Antibody substitutions against the ribonuclease P protein component

The target was the ribonuclease P protein component: MRLARKFSMTRHAEFSTVRQHGQAKGGPYLVLSTLGDEKLPHHKAGVIVTRKVGNAVTRNRLRRRIHHIQAKHLDSIQGKRYIVTILRWRAPEATFEQLEHDWLKQARRLGILQPAAPPEHNPSSQP

The starting antibody Fv, numbered sequentially along each chain, was: VH: QVQLVQSGAEVKKPGASVKVSCKAFGYTFTDHIIHWVRQAPGQGLEWVGWISPEFGFTNYAQKFQGRVTMTRDTSISTAYMELSRLRSDDTAVYYCARAQDFSDALGIWGQGTMVTVSS VL: DIQMTQSPSSVSASVGDRVTIACRASESVSKALNWYQQRPGKAPQLLIYAASNLESGVPSRFSGSGSGTDFTLTINSLQPEDFATYYCQQSYYSETTFGGGTKLEIK

Here is the predicted structure of the unmutated complex.
């Protein structure tokens, strides 16, 4: 599952804006930084992996996993915002499920995810 | 010989801003996150935030969100912390510290910068 | 935010004693727990990282243990230079937090 290009941050200025004004939360494997922007048509996402995280093969694998997580949960992402994922040094140790759990937890802490739908209400019983 | 050297002591009035510098020596500045930690007289350590010098991204303690700005100048291997709208309870020694590879522990500390806020 | 609780807040001991300092996290931090020593008038120094790993140059009389929420720093055979304040710190979340400190005084 891959993230469509229209949801990707591609411009240095976009990263610079989030860098200067975004709010961040982080767990054992990653940090999310987000910034609202009413001029956006939808959210845009970027991924940052430093040289300290690993070699080029490892870094590209982690980018693909983050893109997969974002694509998998696309319908839950709310608002016109930038979302930057910054991988921490422990990220290569994580399974996909651990990365996904961490990503979702930080996204909830930042208000990026839509609230869960209310439980379906059962109709009143019949006679 | 890895070290962090901080700017000198500052005396400020309430409502002013202060900007403390932290110059890195003996390593590749962009390879390590820089934390800022403060300590009020007779008190414990309080984390203020960190900056990634490579990318300029920051994470601030909630208490300081909206009052602190961390920046860096990679051309001179220097990190900065600016704290605005100073109050008397911002009086503290402000330390910069470098995170280790592979642990996020703070292995290298600057000497500290005393910031005094008095009316 | 994760709260880090240290106990005791102070301890008085003699040279040669064994001293144990506790640190409790309000939720699991796995092994991402670090210990610092701060001598009066000086910057903190890292003693132990990742719960139990001695930083280079730290005497072997220092040891750390624990995982999850409960952690311990032990100083075997206390020396005069160990008179200092000790802090724990969780680095599991990027919003790192310190314990309140334990002041070790020599009798």
């Amino acid at each position: 599952m891959r993230l469509a290009r229209k949801f990707s941050m591609t411009r240095h200025a976009e990263f610079s804006t989030v860098r200067q004004h975004g709010q961040a939360k982080g767990g054992p494997y990653l940090v999310l930084s987000t910034l609202g922007d009413e001029k956006l048509p939808h959210h845009k996402a970027g991924v940052i992996v430093t040289r300290k995280v690993g070699n080029a093969v490892t870094r590209n694998r982690l980018r693909r996993r983050i893109h997969h997580i974002q694509a998998k949960h696309l319908d839950s992402i709310q608002g016109k915002r930038y979302i930057v994922t910054i991988l921490r040094w422990r990220a290569p140790e994580a399974t996909f499920e651990q990365l996904e759990h961490d990503w979702l937890k930080q996204a909830r802490r930042l208000g990026i995810l839509q609230p869960a739908a209310p439980p379906e209400h059962n109709p009143s019983s019949q006679p | 010989q890895v070290q962090l050297v901080q700017s000198g002591a500052e005396v400020k009035k309430p409502g002013a801003s202060v900007k403390v510098s932290c110059k890195a020596f003996g390593y590749t500045f962009t390879d390590h996150i820089i934390h800022w930690v403060r300590q009020a007289p007779g008190q414990g350590l309080e984390w203020v935030g960190w900056i990634s010098p490579e990318f300029g991204f920051t994470n601030y303690a909630q208490k300081f969100q909206g009052r602190v700005t961390m920046t860096r100048d990679t051309s001179i291997s220097t990190a900065y912390m600016e704290l605005s709208r100073l109050r008397s309870d911002d009086t503290a020694v402000y330390y910069c510290a470098r995170a280790q590879d592979f642990s996020d522990a703070l292995g290298i500390w600057g000497q500290g910068t005393m910031v005094t806020v008095s009316s | 935010d994760i709260q880090m609780t240290q106990s005791p807040s102070s301890v008085s001991a003699s040279v040669g004693d064994r001293v144990t300092i506790a640190c409790r996290a309000s939720e699991s931090v796995s092994k991402a727990l670090n210990w610092y020593q701060q001598r009066p008038g000086k910057a903190p120094q890292l003693l132990i990282y990742a719960a139990s790993n001695l930083e280079s140059g730290v005497p072997s009389r220092f040891s750390g243990s624990g995982s999850g929420t409960d952690f311990t720093l032990t100083i075997n055979s206390l020396q005069p230079e160990d008179f200092a304040t000790y802090y724990c710190q969780q680095s599991y979340y990027s919003e790192t937090t310190f314990g309140g400190g334990t002041k070790l005084e020599i009798k």

All structures and binding effects described here were computed, and none was measured.

Trial 1. VH F57W, in CDR-H2, left predicted affinity about the same and was not kept. VH Phe57 packed against a largely hydrophobic patch on the target, formed by helix residues Val18 and Arg19 and strand residues Ser33, Ile48, Val84 and Ile86. Tryptophan retained these contacts and also reached target Phe15, while elsewhere VH Phe102 lost its packing and VL Ser94 a hydrogen bond. The patch apparently had room for a larger ring but offered no net reward for it.

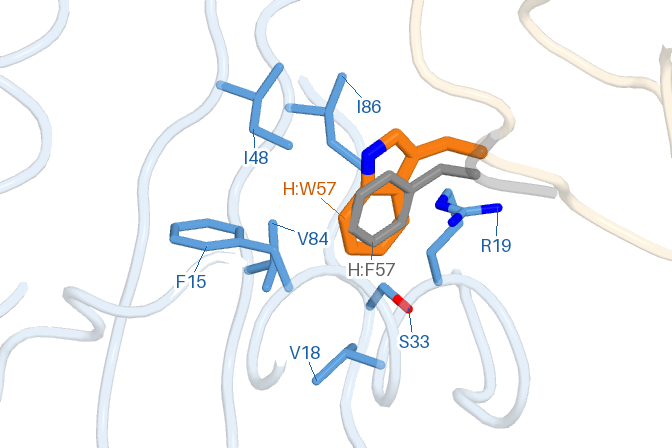
VH F57W, with the old side chain in gray, the new one in orange and target residues including Phe15, Val18, Ile48 and Ile86 in blue. The close-ups each come from a single predicted structure, whose polar contacts are dashed; the text follows the consensus of the predictions, so the two can differ.

Trial 2. VL S94N, in CDR-L3, made a far poorer predicted binder and was discarded. The serine lay against target Gly26 and formed hydrogen bonds with its backbone, including one from main chain to main chain. The variant could not be placed reliably on the target, but such a close approach probably left too little space for asparagine.

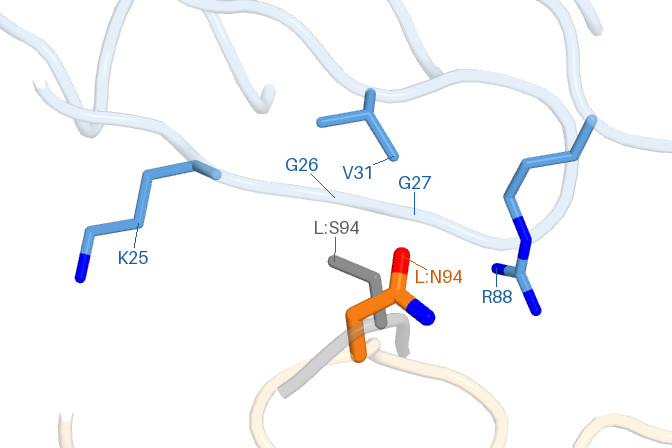
VL S94N with target Lys25, Gly26, Gly27, Val31 and Arg88.

Trial 3. Predicted affinity decreased sharply with VL Y93K, also in CDR-L3, so tyrosine stayed. It had rested on Gly27 in a target loop and hydrogen-bonded to target Lys105. No dependable bound structure emerged for the variant. Lysine may have been repelled by the target's nearby Arg88, Lys105 and Arg109, and it also removed a flat ring.

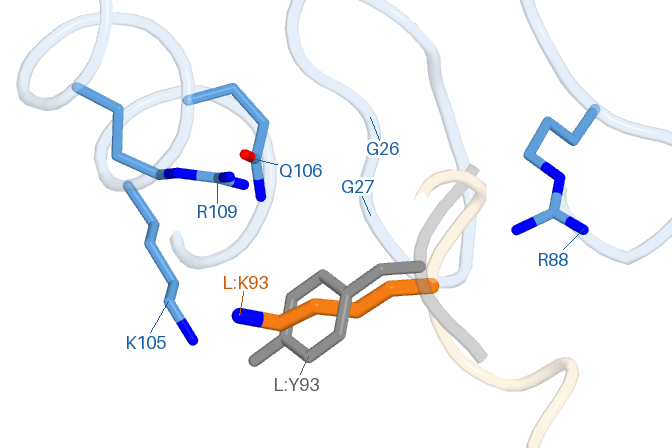
VL Y93K with target residues including Gly27, Arg88, Lys105 and Arg109.

Trial 4. VL Y93F was predicted to be harmless, though with no advantage it was not adopted. Lacking the hydroxyl, phenylalanine gave up the hydrogen bond to target Lys105 and only grazed target Gly27. That bond therefore seemed dispensable, which suggested that lysine had suffered from its charge or the missing ring.

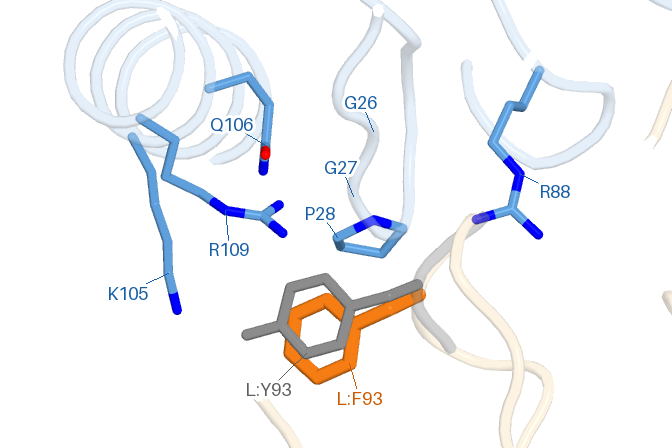
VL Y93F with target residues including Gly26, Gly27, Pro28 and Lys105.

Trial 5. In CDR-H1, VH D31E made little difference to predicted affinity and was not kept. Aspartate packed against target Lys52. Glutamate did too and added a backbone hydrogen bond to it, while VH Phe102 lost its packing on target Trp89. Either acid appeared to suit this positively charged neighbor.

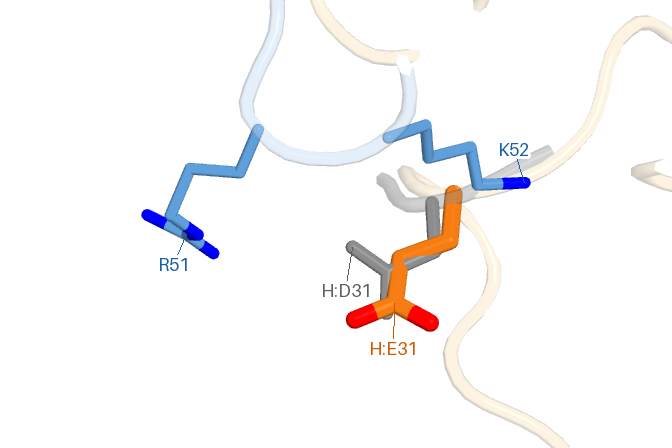
VH D31E beside target Arg51 and Lys52.

Trial 6. VH F102G, in CDR-H3, was predicted to be harmless, and the starting design remained the best design so far. The phenylalanine ring had leaned on target Trp89, which glycine hardly reached, and VH Asp101 also stopped packing against target Lys52. Losing a whole side chain at no clear cost implied that this aromatic contact contributed little.

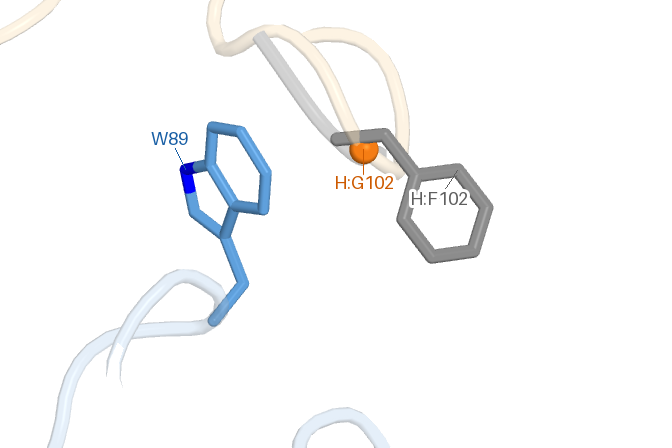
VH F102G beside target Trp89.

Trial 7. VH F57R was predicted to impair binding severely and was rejected. Phenylalanine had covered the patch around target Val18, Ile48, Val84 and Ile86, whereas arginine yielded no trustworthy model of the complex. Since tryptophan had been tolerated, bulk alone was an unlikely cause. More plausibly, it was costly to bury a positive charge among hydrocarbon side chains and next to target Arg19.

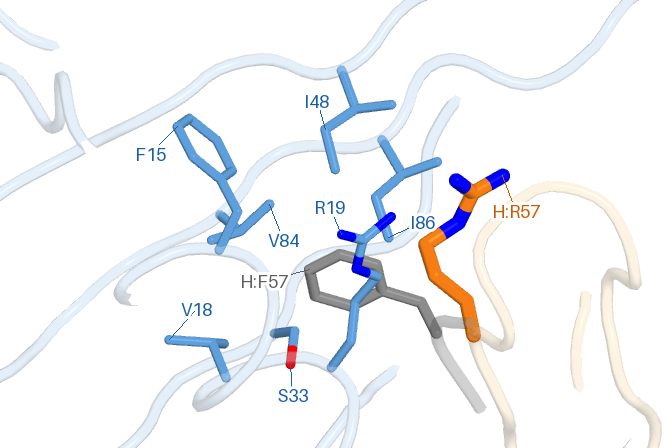
VH F57R with target residues including Val18, Arg19, Ile48, Val84 and Ile86.

Trial 8. VH N59D, in CDR-H2, was predicted to be very harmful and was dropped. Asparagine sat against Ala24 on a target strand, and the variant's binding position was uncertain. Aspartate is almost the same shape, but it is charged and its side chain cannot donate a hydrogen bond. This spot seemed to prefer the neutral amide, despite the target's many basic residues.

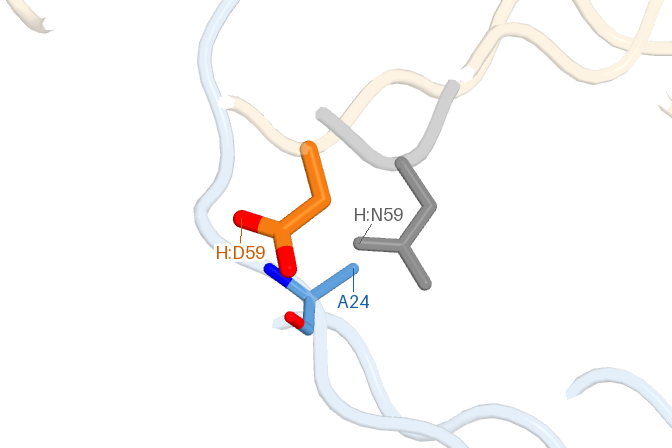
VH N59D beside target Ala24.

Trial 9. VH S103Y, in CDR-H3, gave a poorer predicted binder and was not kept. Serine only brushed target Trp89, and the much larger tyrosine made similarly faint contact with target Arg88 and Trp89. These contacts did not explain the decrease.

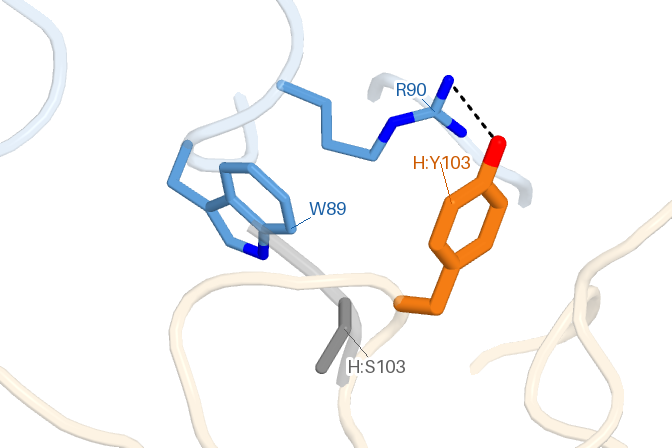
VH S103Y near target Trp89 and Arg90, with the old binder laid onto the new pose.

Trial 10. VL Y92W, in CDR-L3, was predicted to improve binding, and the variant became the best design so far. Tyrosine had packed against target Pro28 and made a backbone hydrogen bond to target Arg88. Tryptophan preserved both and also lay against target Arg90, so its broader ring may have helped by spanning two target loops. Elsewhere, VH Gln62 gained a hydrogen bond to target Lys25, while VH Asp101 and Phe102 lost packing contacts and VL Ser94 lost a hydrogen bond.

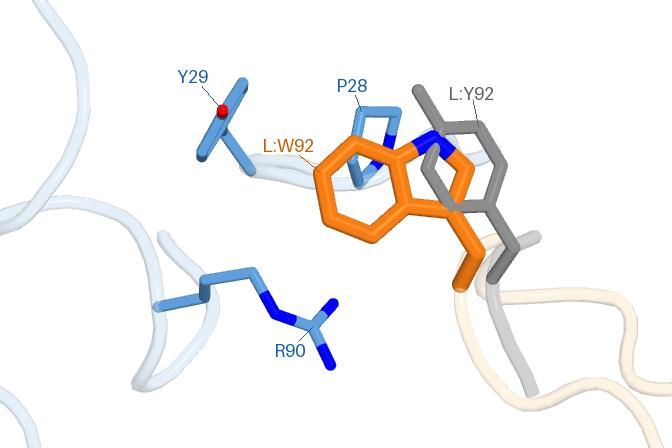
VL Y92W with target Pro28, Tyr29 and Arg90.

Trial 11. Adding VH D104I, in CDR-H3, greatly decreased predicted affinity, and aspartate was retained. It formed a salt bridge with target Arg88 and both hydrogen-bonded to and packed against target Trp89. The variant had no reliable bound arrangement. An isoleucine side chain can supply neither polar interaction, so the substitution probably removed an anchor on this target loop.

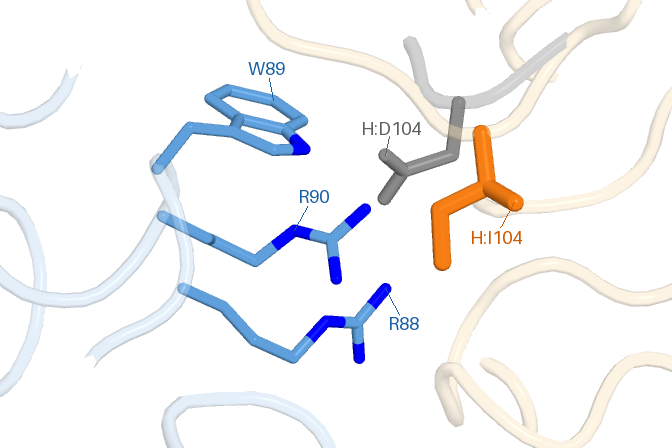
VH D104I laid onto the earlier design's pose, with target Arg88, Trp89 and Arg90.

Trial 12. Predicted affinity increased with VH D101I, also in CDR-H3, which joined VL Y92W in the best design so far. Aspartate's salt bridge with target Lys52 gave way to packing against that lysine and a backbone hydrogen bond to target Trp89. VH Phe102 regained its contact with the same tryptophan, and VL Ser91 added a backbone hydrogen bond to target Arg90. A closer fit to this target loop may have outweighed the lost charge pair. The same chemical swap had thus produced opposite predictions three residues apart.

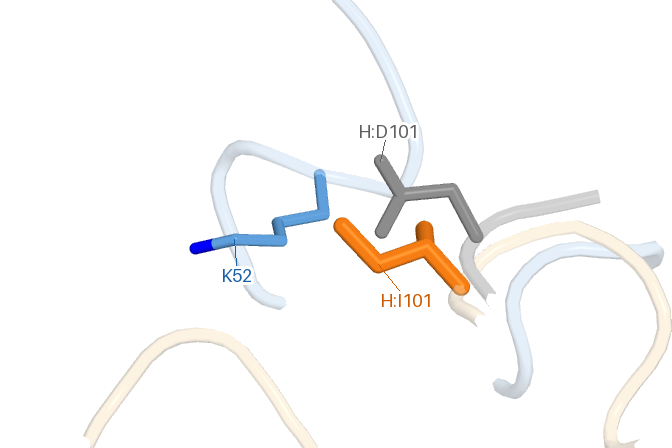
VH D101I beside target Lys52.

Trial 13. VL E95L, in CDR-L3, was predicted to be strongly harmful and was discarded. Glutamate lay along target Lys25, hydrogen-bonded to the backbone of target Gly26 and formed a salt bridge with target Arg109. The leucine variant could not be positioned with confidence. Leucine might have offered some packing, but the polar contacts depended on the carboxylate, whose loss was the likely problem.

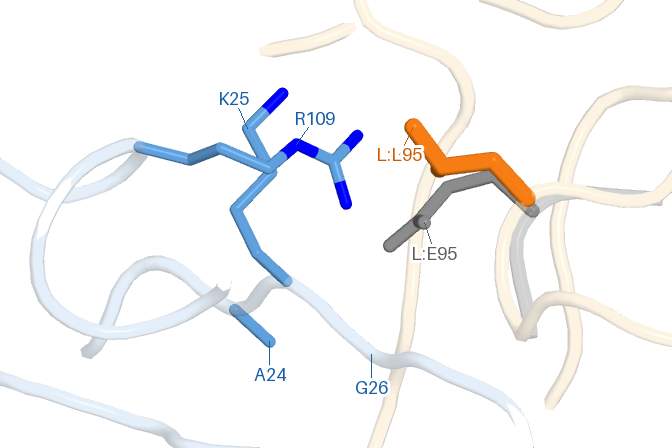
VL E95L laid onto the earlier design's pose, with target Ala24, Lys25, Gly26 and Arg109.

Trial 14. VH F55I, in CDR-H2, made a better predicted binder and was carried forward. Phenylalanine had packed against target Ile48 and Thr50, with a backbone hydrogen bond to target Arg19. Isoleucine instead met target Ile48 and Ile86, perhaps fitting these branched strand residues more snugly. Next door, VH Glu54 gained packing on target Thr50 and a salt bridge with target Lys52, and VH Thr30 made a backbone hydrogen bond to that lysine. These shifts may also have contributed, although VH Ile101 lost its packing and VL Ser91 and Tyr93 each lost a hydrogen bond.

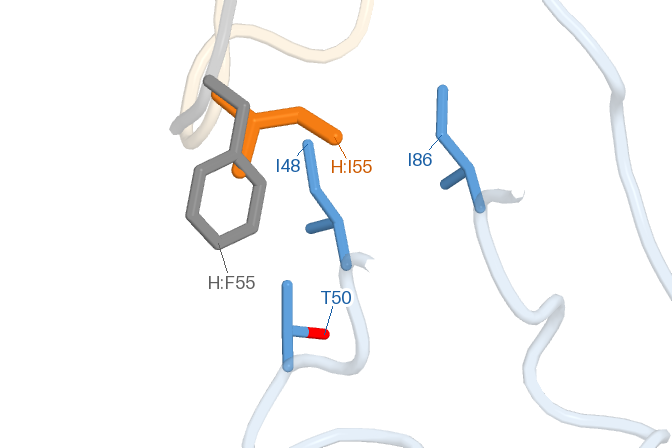
VH F55I with target Ile48, Thr50 and Ile86.

Trial 15. VH T30Q, in CDR-H1, was predicted to be roughly neutral, so the best design so far stood. Threonine's backbone hydrogen bond to target Lys52 disappeared, leaving glutamine in only glancing contact. VH Ile101 resumed packing against that lysine, while VL Asp1 lost a salt bridge with target Arg109. These changes were presumably small or offset one another.

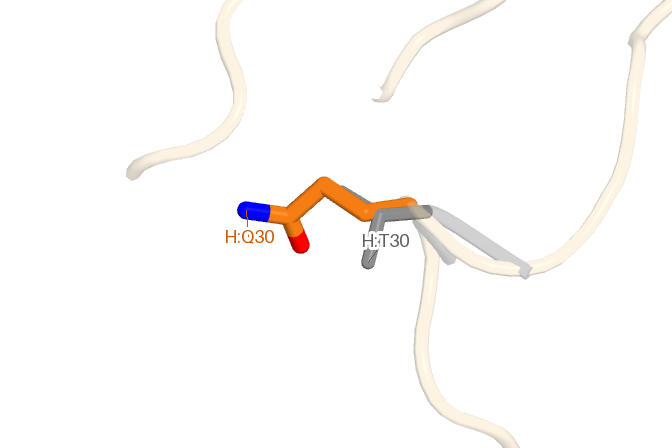
VH T30Q, with no target residue close enough to be drawn.

The best design overall combined VH F55I/D101I with VL Y92W. It was a far better predicted binder than the start, and its interface was modelled with confidence.

Its sequence was: VH: QVQLVQSGAEVKKPGASVKVSCKAFGYTFTDHIIHWVRQAPGQGLEWVGWISPEIGFTNYAQKFQGRVTMTRDTSISTAYMELSRLRSDDTAVYYCARAQIFSDALGIWGQGTMVTVSS VL: DIQMTQSPSSVSASVGDRVTIACRASESVSKALNWYQQRPGKAPQLLIYAASNLESGVPSRFSGSGSGTDFTLTINSLQPEDFATYYCQQSWYSETTFGGGTKLEIK

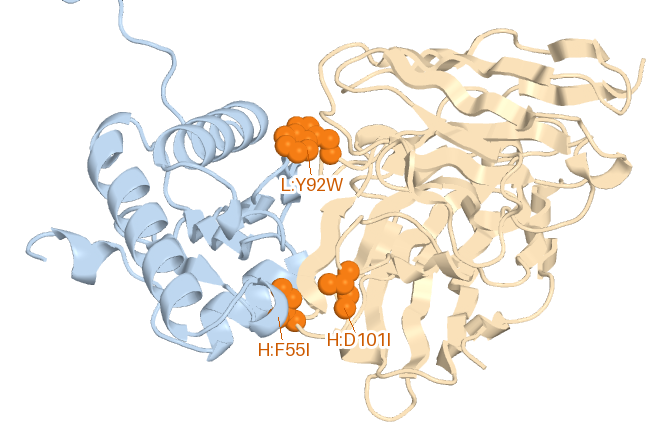
The whole final complex, with the target in pale blue, the binder in pale orange and the side chains changed by VH F55I/D101I and VL Y92W as orange spheres.

The predictions favored hydrophobic side chains over the target's patch around Ile48 and Ile86: an aromatic ring at VH position 57, and isoleucine rather than phenylalanine at VH 55. Along the target's loops, they favored tryptophan at VL 92, reaching both target Pro28 and Arg90, and isoleucine over aspartate at VH 101. Two acids appeared to anchor the interface, VH Asp104 at target Arg88 and VL Glu95 at target Arg109, each combining a salt bridge with hydrogen bonding and packing. The models also preferred a small serine at VL 94, a neutral asparagine at VH 59 and either tyrosine or phenylalanine at VL 93, while VH 30, 31 and 102 tolerated the substitutions tried.

The predictions argued against positive charge at VH 57 or VL 93, negative charge at VH 59, extra bulk at VL 94 or VH 103, and hydrophobic replacements for either anchoring acid.